# Antibody variants against an acidic site on a Rhizobium DUF982 protein

Covering a charged surface strips away water, and a binder has to make up for the interactions lost. This site, on a DUF982 domain-containing protein from Rhizobium, posed that problem with a helix crowded with aspartates and glutamates, set among hydrophobic and basic side chains.

Target sequence: MALDTFEHPIYAQRKYFVQEVAGLDDVFDFLDEWPQEKRGITYEVMLDACRKAANRQLPASVVAANFSRFLKKHGKLADMEDVPLHLRRVSDRNVSGI

Starting antibody Fv: VH: QVQLQESGPGLVKPSETLSLTCTVSGFSKGGYARHWVRQAPGKGLEWLGVIRIEGVTLYNTPFTSRLTISVDTSKNQFSLKLSSVTAADTAVYYCARGLDLALQHWGQGTLVTVSS VL: EIVLTQSPDFQSVTPKEKVTITCRASQSVGRRFHWYQQKPDQSPKLLIKHATTLDSGIPSRFSGSGSGTDFTLTINSLEAEDAATYYCQQKLNGLITFGQGTKLEIK

All structures and effects on binding described here were computed, not measured. Binder residues carry H: (heavy chain) or L: (light chain), and target residues have no prefix. Numbering runs sequentially along each chain and follows no antibody scheme. Each round mutated the parent, meaning the best design up to that point.

In the starting model, H:Arg52 formed salt bridges with Asp25 and Asp29, L:Lys91 with Asp29, and L:Arg32 with Glu20 and Asp26. Nearby, H:Asp100, H:Leu101 and L:His50 gathered around Phe17.

## Round 1: H:R52E

In terms of predicted binding, H:R52E was a large step backward from the parent. The arginine, in CDR-H2, had paired with Asp25 and Asp29 while resting against Phe28. The variant could not be placed on the target with confidence. Reversing the charge presumably turned two attractive pairings into repulsion.

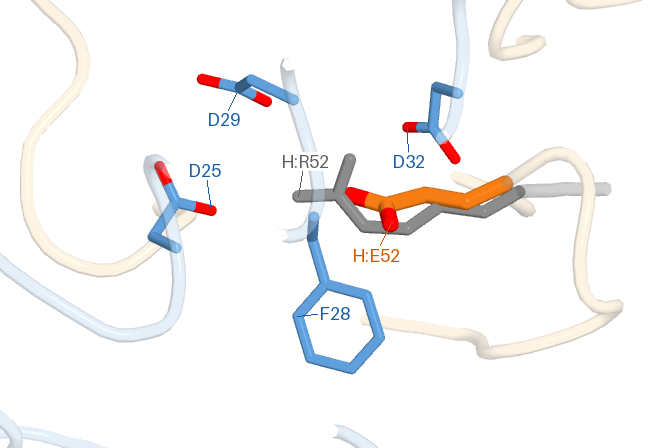
H:R52E laid onto the parent's pose near Asp25, Phe28, Asp29 and Asp32, with the old side chain gray, the new one orange and target residues blue. In every panel, a dashed line is a polar contact in that particular model; the text follows the consensus of the predictions, so the two can differ.

## Round 2: H:D100Y and H:L101T

H:D100Y with H:L101T was likely a major setback, according to the prediction. In CDR-H3, the tyrosine kept the aspartate's contact with Phe17 and its backbone hydrogen bond to Glu33, and added packing against Arg14 and Glu33. The threonine only grazed Asp29, whereas the leucine had lain against Arg14, Phe17, Gln19 and Asp29 and made its own backbone bond to Glu33. The pose also shifted, and the loss could not be assigned to either mutation alone.

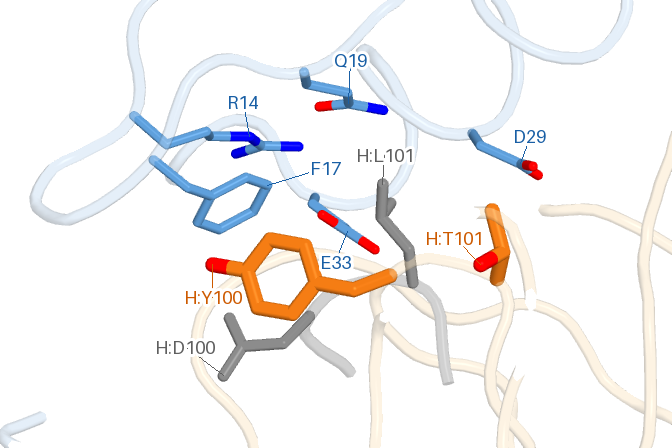
H:D100Y and H:L101T with Arg14, Phe17, Gln19, Asp29 and Glu33.

## Round 3: H:A33K

Following H:A33K, modelled affinity for the target stayed near that of the parent. The CDR-H1 alanine had hardly reached Asp32, while the lysine lay against it and formed a salt bridge with Asp29. L:Lys91 gained a bridge to Asp25, but H:Arg52 lost its bridge to Asp29. The added charge may have mostly redistributed pairings among carboxylates that already had partners.

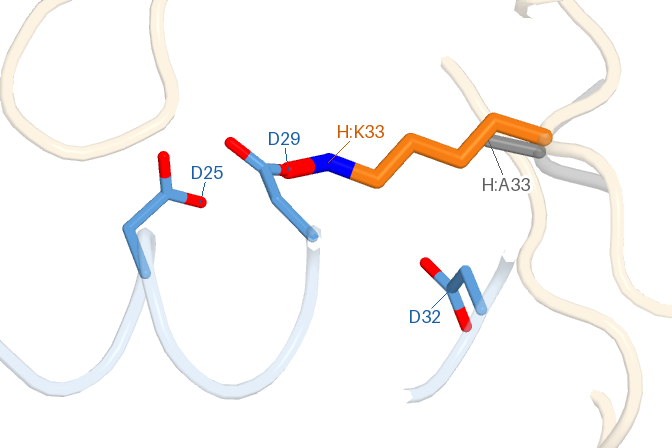
H:A33K with Asp25, Asp29 and Asp32.

## Round 4: L:R31S

With L:R31S, predicted binding stayed put. The CDR-L1 arginine had leaned on His86 and Leu87, and the serine made no lasting contact with the target. That packing, away from the acidic helix, apparently contributed little.

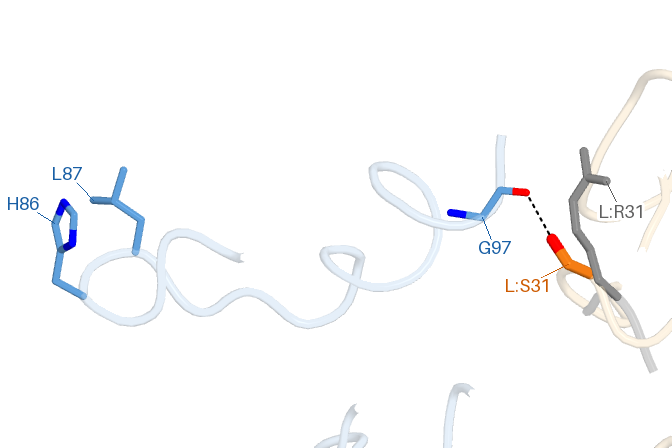
L:R31S with His86, Leu87 and Gly97.

## Round 5: L:K91N and L:N93K

In terms of computed binding, L:K91N with L:N93K fell far behind the parent. In CDR-L3, L:Lys91 had paired with Asp29, while L:Asn93 only brushed Ala2 and Asp25. No reliable pose emerged for the variant. The loop's net charge was unchanged, which suggested that the placement of the lysine mattered, although neither mutation was tested alone.

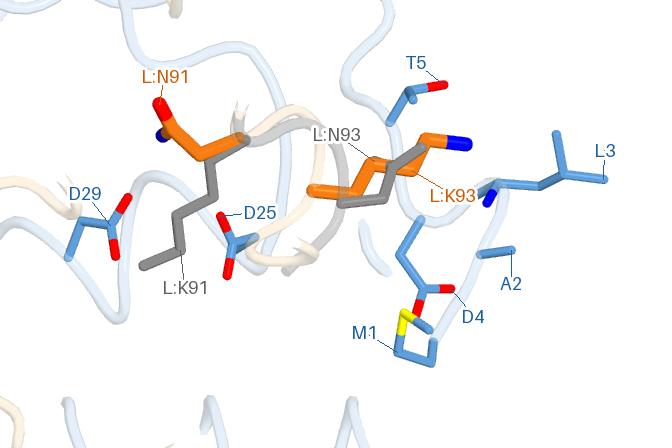
L:K91N and L:N93K laid onto the parent's pose, with Met1 through Thr5, Asp25 and Asp29.

## Round 6: H:R52Y and H:D100F

H:R52Y with H:D100F was predicted to be a severe setback. The tyrosine removed the charge that had engaged Asp25 and Asp29. The phenylalanine replaced an aspartate that had touched Phe17 but sat close to the like-charged Glu33. The binding geometry was too uncertain to read new contacts from, but any relief of repulsion seemed insufficient to offset the losses.

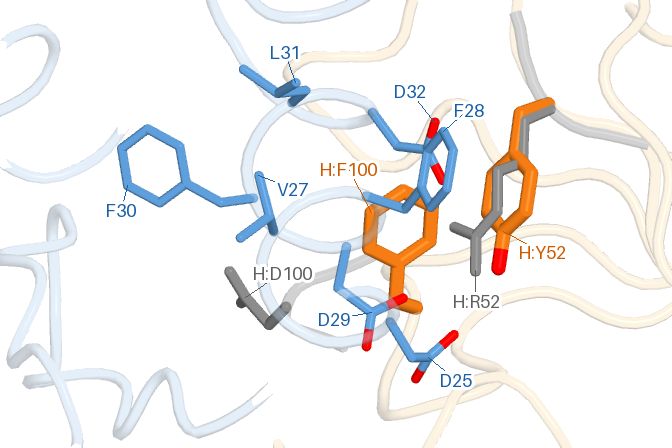
H:R52Y and H:D100F laid onto the parent's pose, with Asp25 and Val27 through Asp32.

## Round 7: H:L101E and L:K91H

Following H:L101E and L:K91H, expected affinity decreased sharply relative to the parent, and the model settled on no dependable pose. The glutamate put a negative charge where leucine had rested against Asp29. Histidine, shorter than lysine and mostly neutral, was a poor candidate to keep the salt bridge to that same aspartate. Either mutation could have contributed.

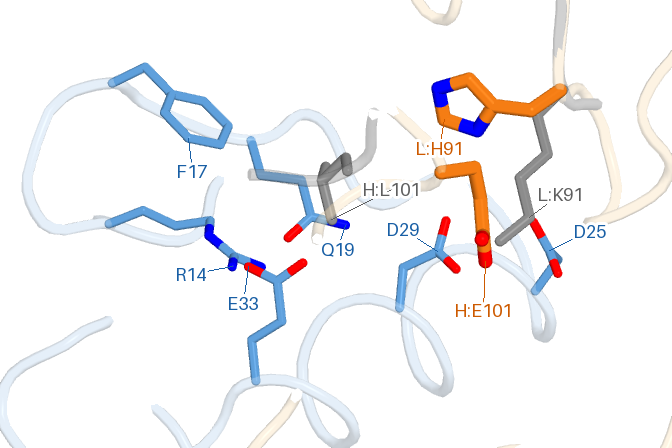
H:L101E and L:K91H laid onto the parent's pose, with Arg14, Phe17, Gln19, Asp25, Asp29 and Glu33.

## Round 8: H:R52D and L:R31N

With H:R52D and L:R31N, computed binding went down steeply, and the variant's placement was unresolved. The light-chain arginine beside His86 and Leu87 had appeared dispensable in round 4. The likelier cause was therefore the new carboxylate facing Asp25 and Asp29, as in round 1.

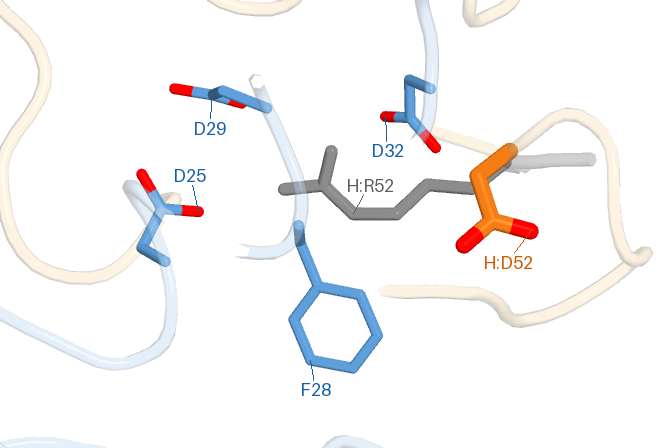
H:R52D laid onto the parent's pose, with Asp25, Phe28, Asp29 and Asp32.

## Round 9: H:A33Y and H:L101D

In terms of predicted binding, H:A33Y with H:L101D was a long step backward. No trustworthy pose was available, so only the old contacts offered clues. A tyrosine may have been too bulky where alanine had skimmed Asp32, and the aspartate exchanged the leucine's broad packing for a negative charge near Asp29 and Glu33.

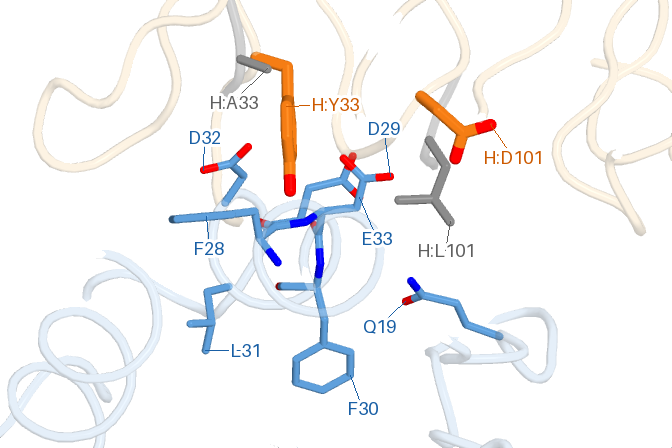
H:A33Y and H:L101D laid onto the parent's pose, with Gln19 and Phe28 through Glu33.

## Round 10: H:E54R and L:R31N

H:E54R with L:R31N was likely a wash, by the computed ranking. In CDR-H2, the glutamate had sat near the like-charged Glu44 and made a backbone hydrogen bond to Arg51. The arginine formed a salt bridge with Glu44 and kept the contact with Leu47, but lay against Arg51, apparently trading one repulsion for another. L:Asn31 touched Leu87, L:Ser67 took up contact with His86, and L:Gly94 lost its backbone bond to Asp25. The starting design remained the parent.

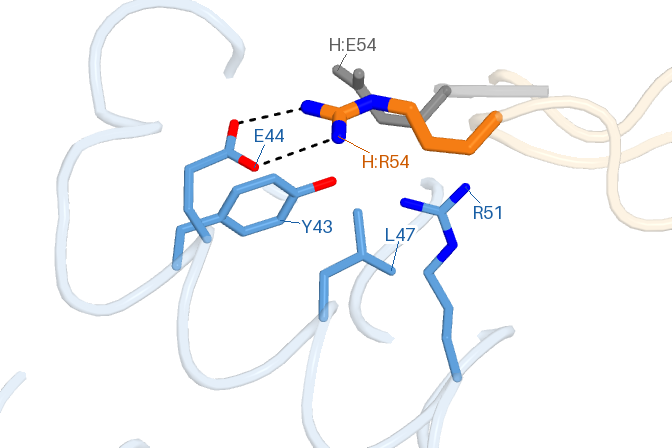
H:E54R with Tyr43, Glu44, Leu47 and Arg51.

## Round 11: H:G30Y and H:Y32F

Following H:G30Y and H:Y32F, predicted affinity increased, and the variant became the parent. Both CDR-H1 positions had been marginal, with the glycine just reaching Gln36 and Arg39 and the tyrosine just reaching Asp32. Now H:Tyr30 rested on Pro35 and made a backbone hydrogen bond to Gln36, while H:Phe32 bonded to Asp32 backbone to backbone.

H:Ser28 and H:Lys29 also gained backbone bonds to Gln36, and H:Ile53 met Arg39. Aromatic rings pack well against proline, but the many main-chain contacts suggested that the pair helped by seating the whole loop more closely.

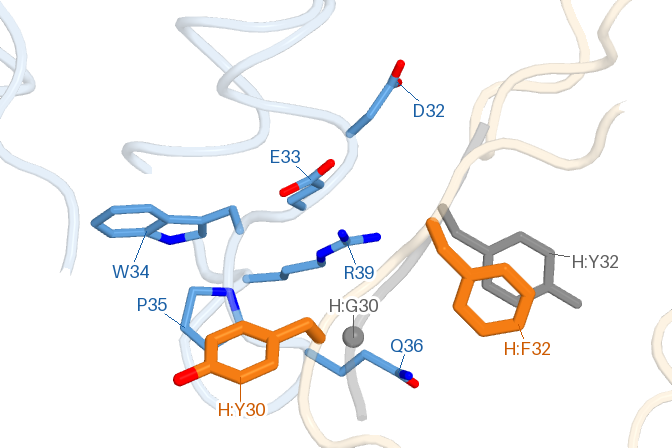
H:G30Y and H:Y32F with Asp32, Glu33, Trp34, Pro35, Gln36 and Arg39.

## Round 12: H:R52Y and H:D100F

With H:R52Y and H:D100F made on the new parent, modelled binding went down, though by less than in round 6. Here H:Arg52 had bridged to Asp25, Asp29 and Asp32, and the tyrosine kept only the packing against Phe28. H:Phe100 retained the backbone bond to Glu33 but not the contact with Phe17.

New packing appeared against Leu3, Glu33 and Ala54, while contacts with Arg14 and Arg39 and the H:Phe32 backbone bond disappeared. The missing salt bridges were a plausible cause, though the two mutations were not separated.

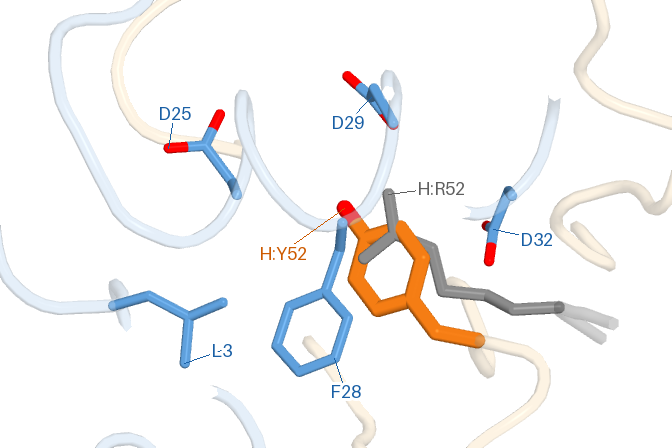
H:R52Y with Leu3, Asp25, Phe28, Asp29 and Asp32.

## Round 13: H:F32G and H:E54G

In terms of predicted binding, H:F32G with H:E54G was an improvement over the parent, and both were carried forward. H:Gly32 kept the main-chain bond to Asp32, which evidently needed no ring. H:Gly54 only grazed Leu47 and Arg51, while its neighbor H:Ile53 took over the glutamate's packing against Leu47, gained Leu31 and left Arg39.

The H:Ser28 bond to Gln36 and the H:Arg52 bridge to Asp32 were lost. Smaller side chains may have let the isoleucine settle onto the hydrophobic patch, and removing an acid may also have helped.

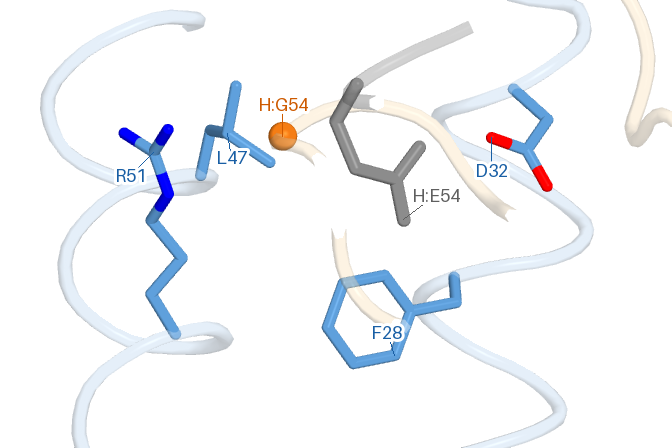
H:E54G with Phe28, Asp32, Leu47 and Arg51.

## Round 14: H:G98Q

H:G98Q was predicted to be an improvement and entered the parent. The CDR-H3 glycine had scarcely reached Glu33, whereas the glutamine hydrogen-bonded to both Asp29 and Glu33. These acids lie about one helical turn apart, and an amide can donate to both without adding charge. As the only mutation in the round, it could be credited with the gain, probably through those bonds.

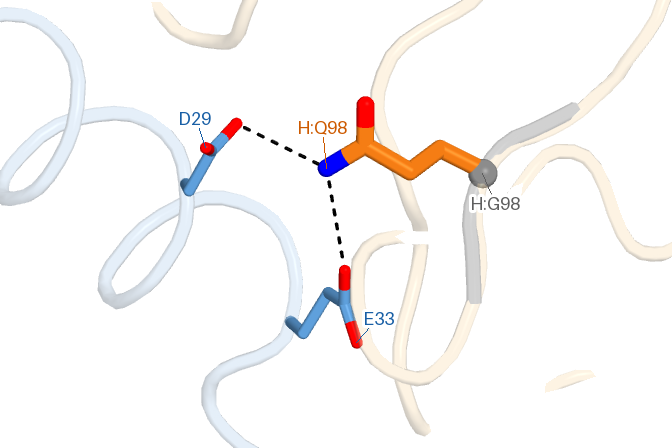
H:G98Q with Asp29 and Glu33.

## Round 15: H:Y30G

Following H:Y30G, computed affinity was maintained at about the parent's level. The ring's contact with Pro35 gave way to a backbone hydrogen bond to Arg39, which may have compensated. The tyrosine stayed in the parent but appeared unnecessary in this background.

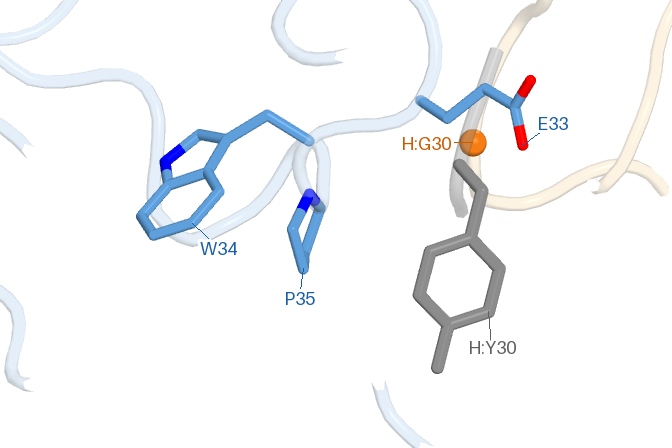
H:Y30G with Glu33, Trp34 and Pro35.

## Round 16: H:Y30S and H:L101G

With H:Y30S and H:L101G, predicted binding held roughly steady, and the parent was kept. The serine exchanged packing on Pro35 for hydrogen bonds to Gln36 and Arg39. The glycine gave up the leucine's extensive contacts and barely met Asp29.

Elsewhere, H:Asp100 gained a salt bridge with Arg14, H:Val56 reached Arg51, and H:Ile53 left Leu31. Backbone bonding to Asp32 passed from H:Gly32 and H:Ile53 to H:Ala33. The new polar contacts may have offset the lost packing, so the earlier setbacks involving H:Leu101 could not simply be blamed on its absence.

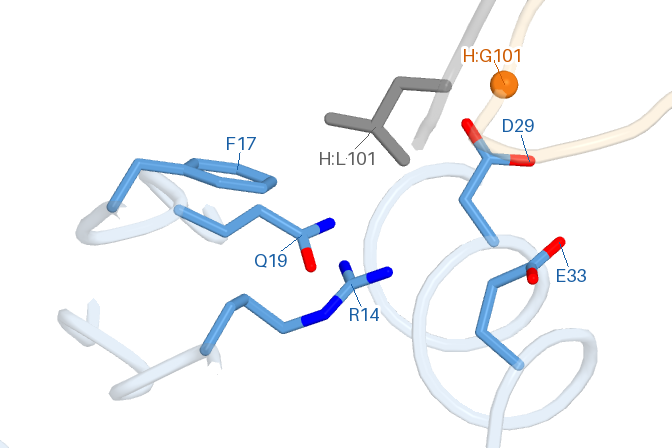
H:L101G with Arg14, Phe17, Gln19, Asp29 and Glu33.

## The best design and what the target favored

The round 14 design ranked highest, with predicted binding far better than that of the start and a confidently modelled interface. It differed from the start by H:G30Y, H:Y32G, H:E54G and H:G98Q.

Final sequence: VH: QVQLQESGPGLVKPSETLSLTCTVSGFSKYGGARHWVRQAPGKGLEWLGVIRIGGVTLYNTPFTSRLTISVDTSKNQFSLKLSSVTAADTAVYYCARQLDLALQHWGQGTLVTVSS VL: EIVLTQSPDFQSVTPKEKVTITCRASQSVGRRFHWYQQKPDQSPKLLIKHATTLDSGIPSRFSGSGSGTDFTLTINSLEAEDAATYYCQQKLNGLITFGQGTKLEIK

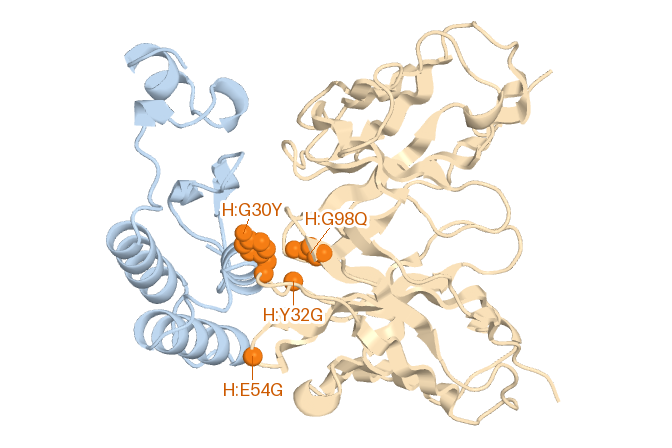
The whole final complex, with the target pale blue, the binder pale orange and side chains that differ from the start as orange spheres.

The predictions favored well-placed cations and hydrogen-bond donors along the acidic helix. In the final model, H:Arg52 paired with Asp25 and covered Phe28, L:Lys91 paired with Asp29, and H:Gln98 bonded to Asp29 and Glu33. L:Arg32 held Glu20 and Asp26, although it was never varied.

Around this core, they favored close backbone contact between CDR-H1 and Asp32 and Gln36, with glycines at H:32 and H:54 as a pair. Hydrophobic packing came from H:Ile53 on Leu31 and Leu47, H:Val56 on Phe28, and H:Leu101 on Phe17. H:30 and L:31 tolerated several side chains, and H:101 accepted glycine alongside H:Ser30.

The variants to avoid, by these predictions, were those that replaced H:Arg52 or L:Lys91, put an acid at H:101, or put an aromatic ring at H:100, though only H:R52E was tested alone. Extra positive charge brought no predicted gain where it competed for an already paired carboxylate or sat beside Arg51.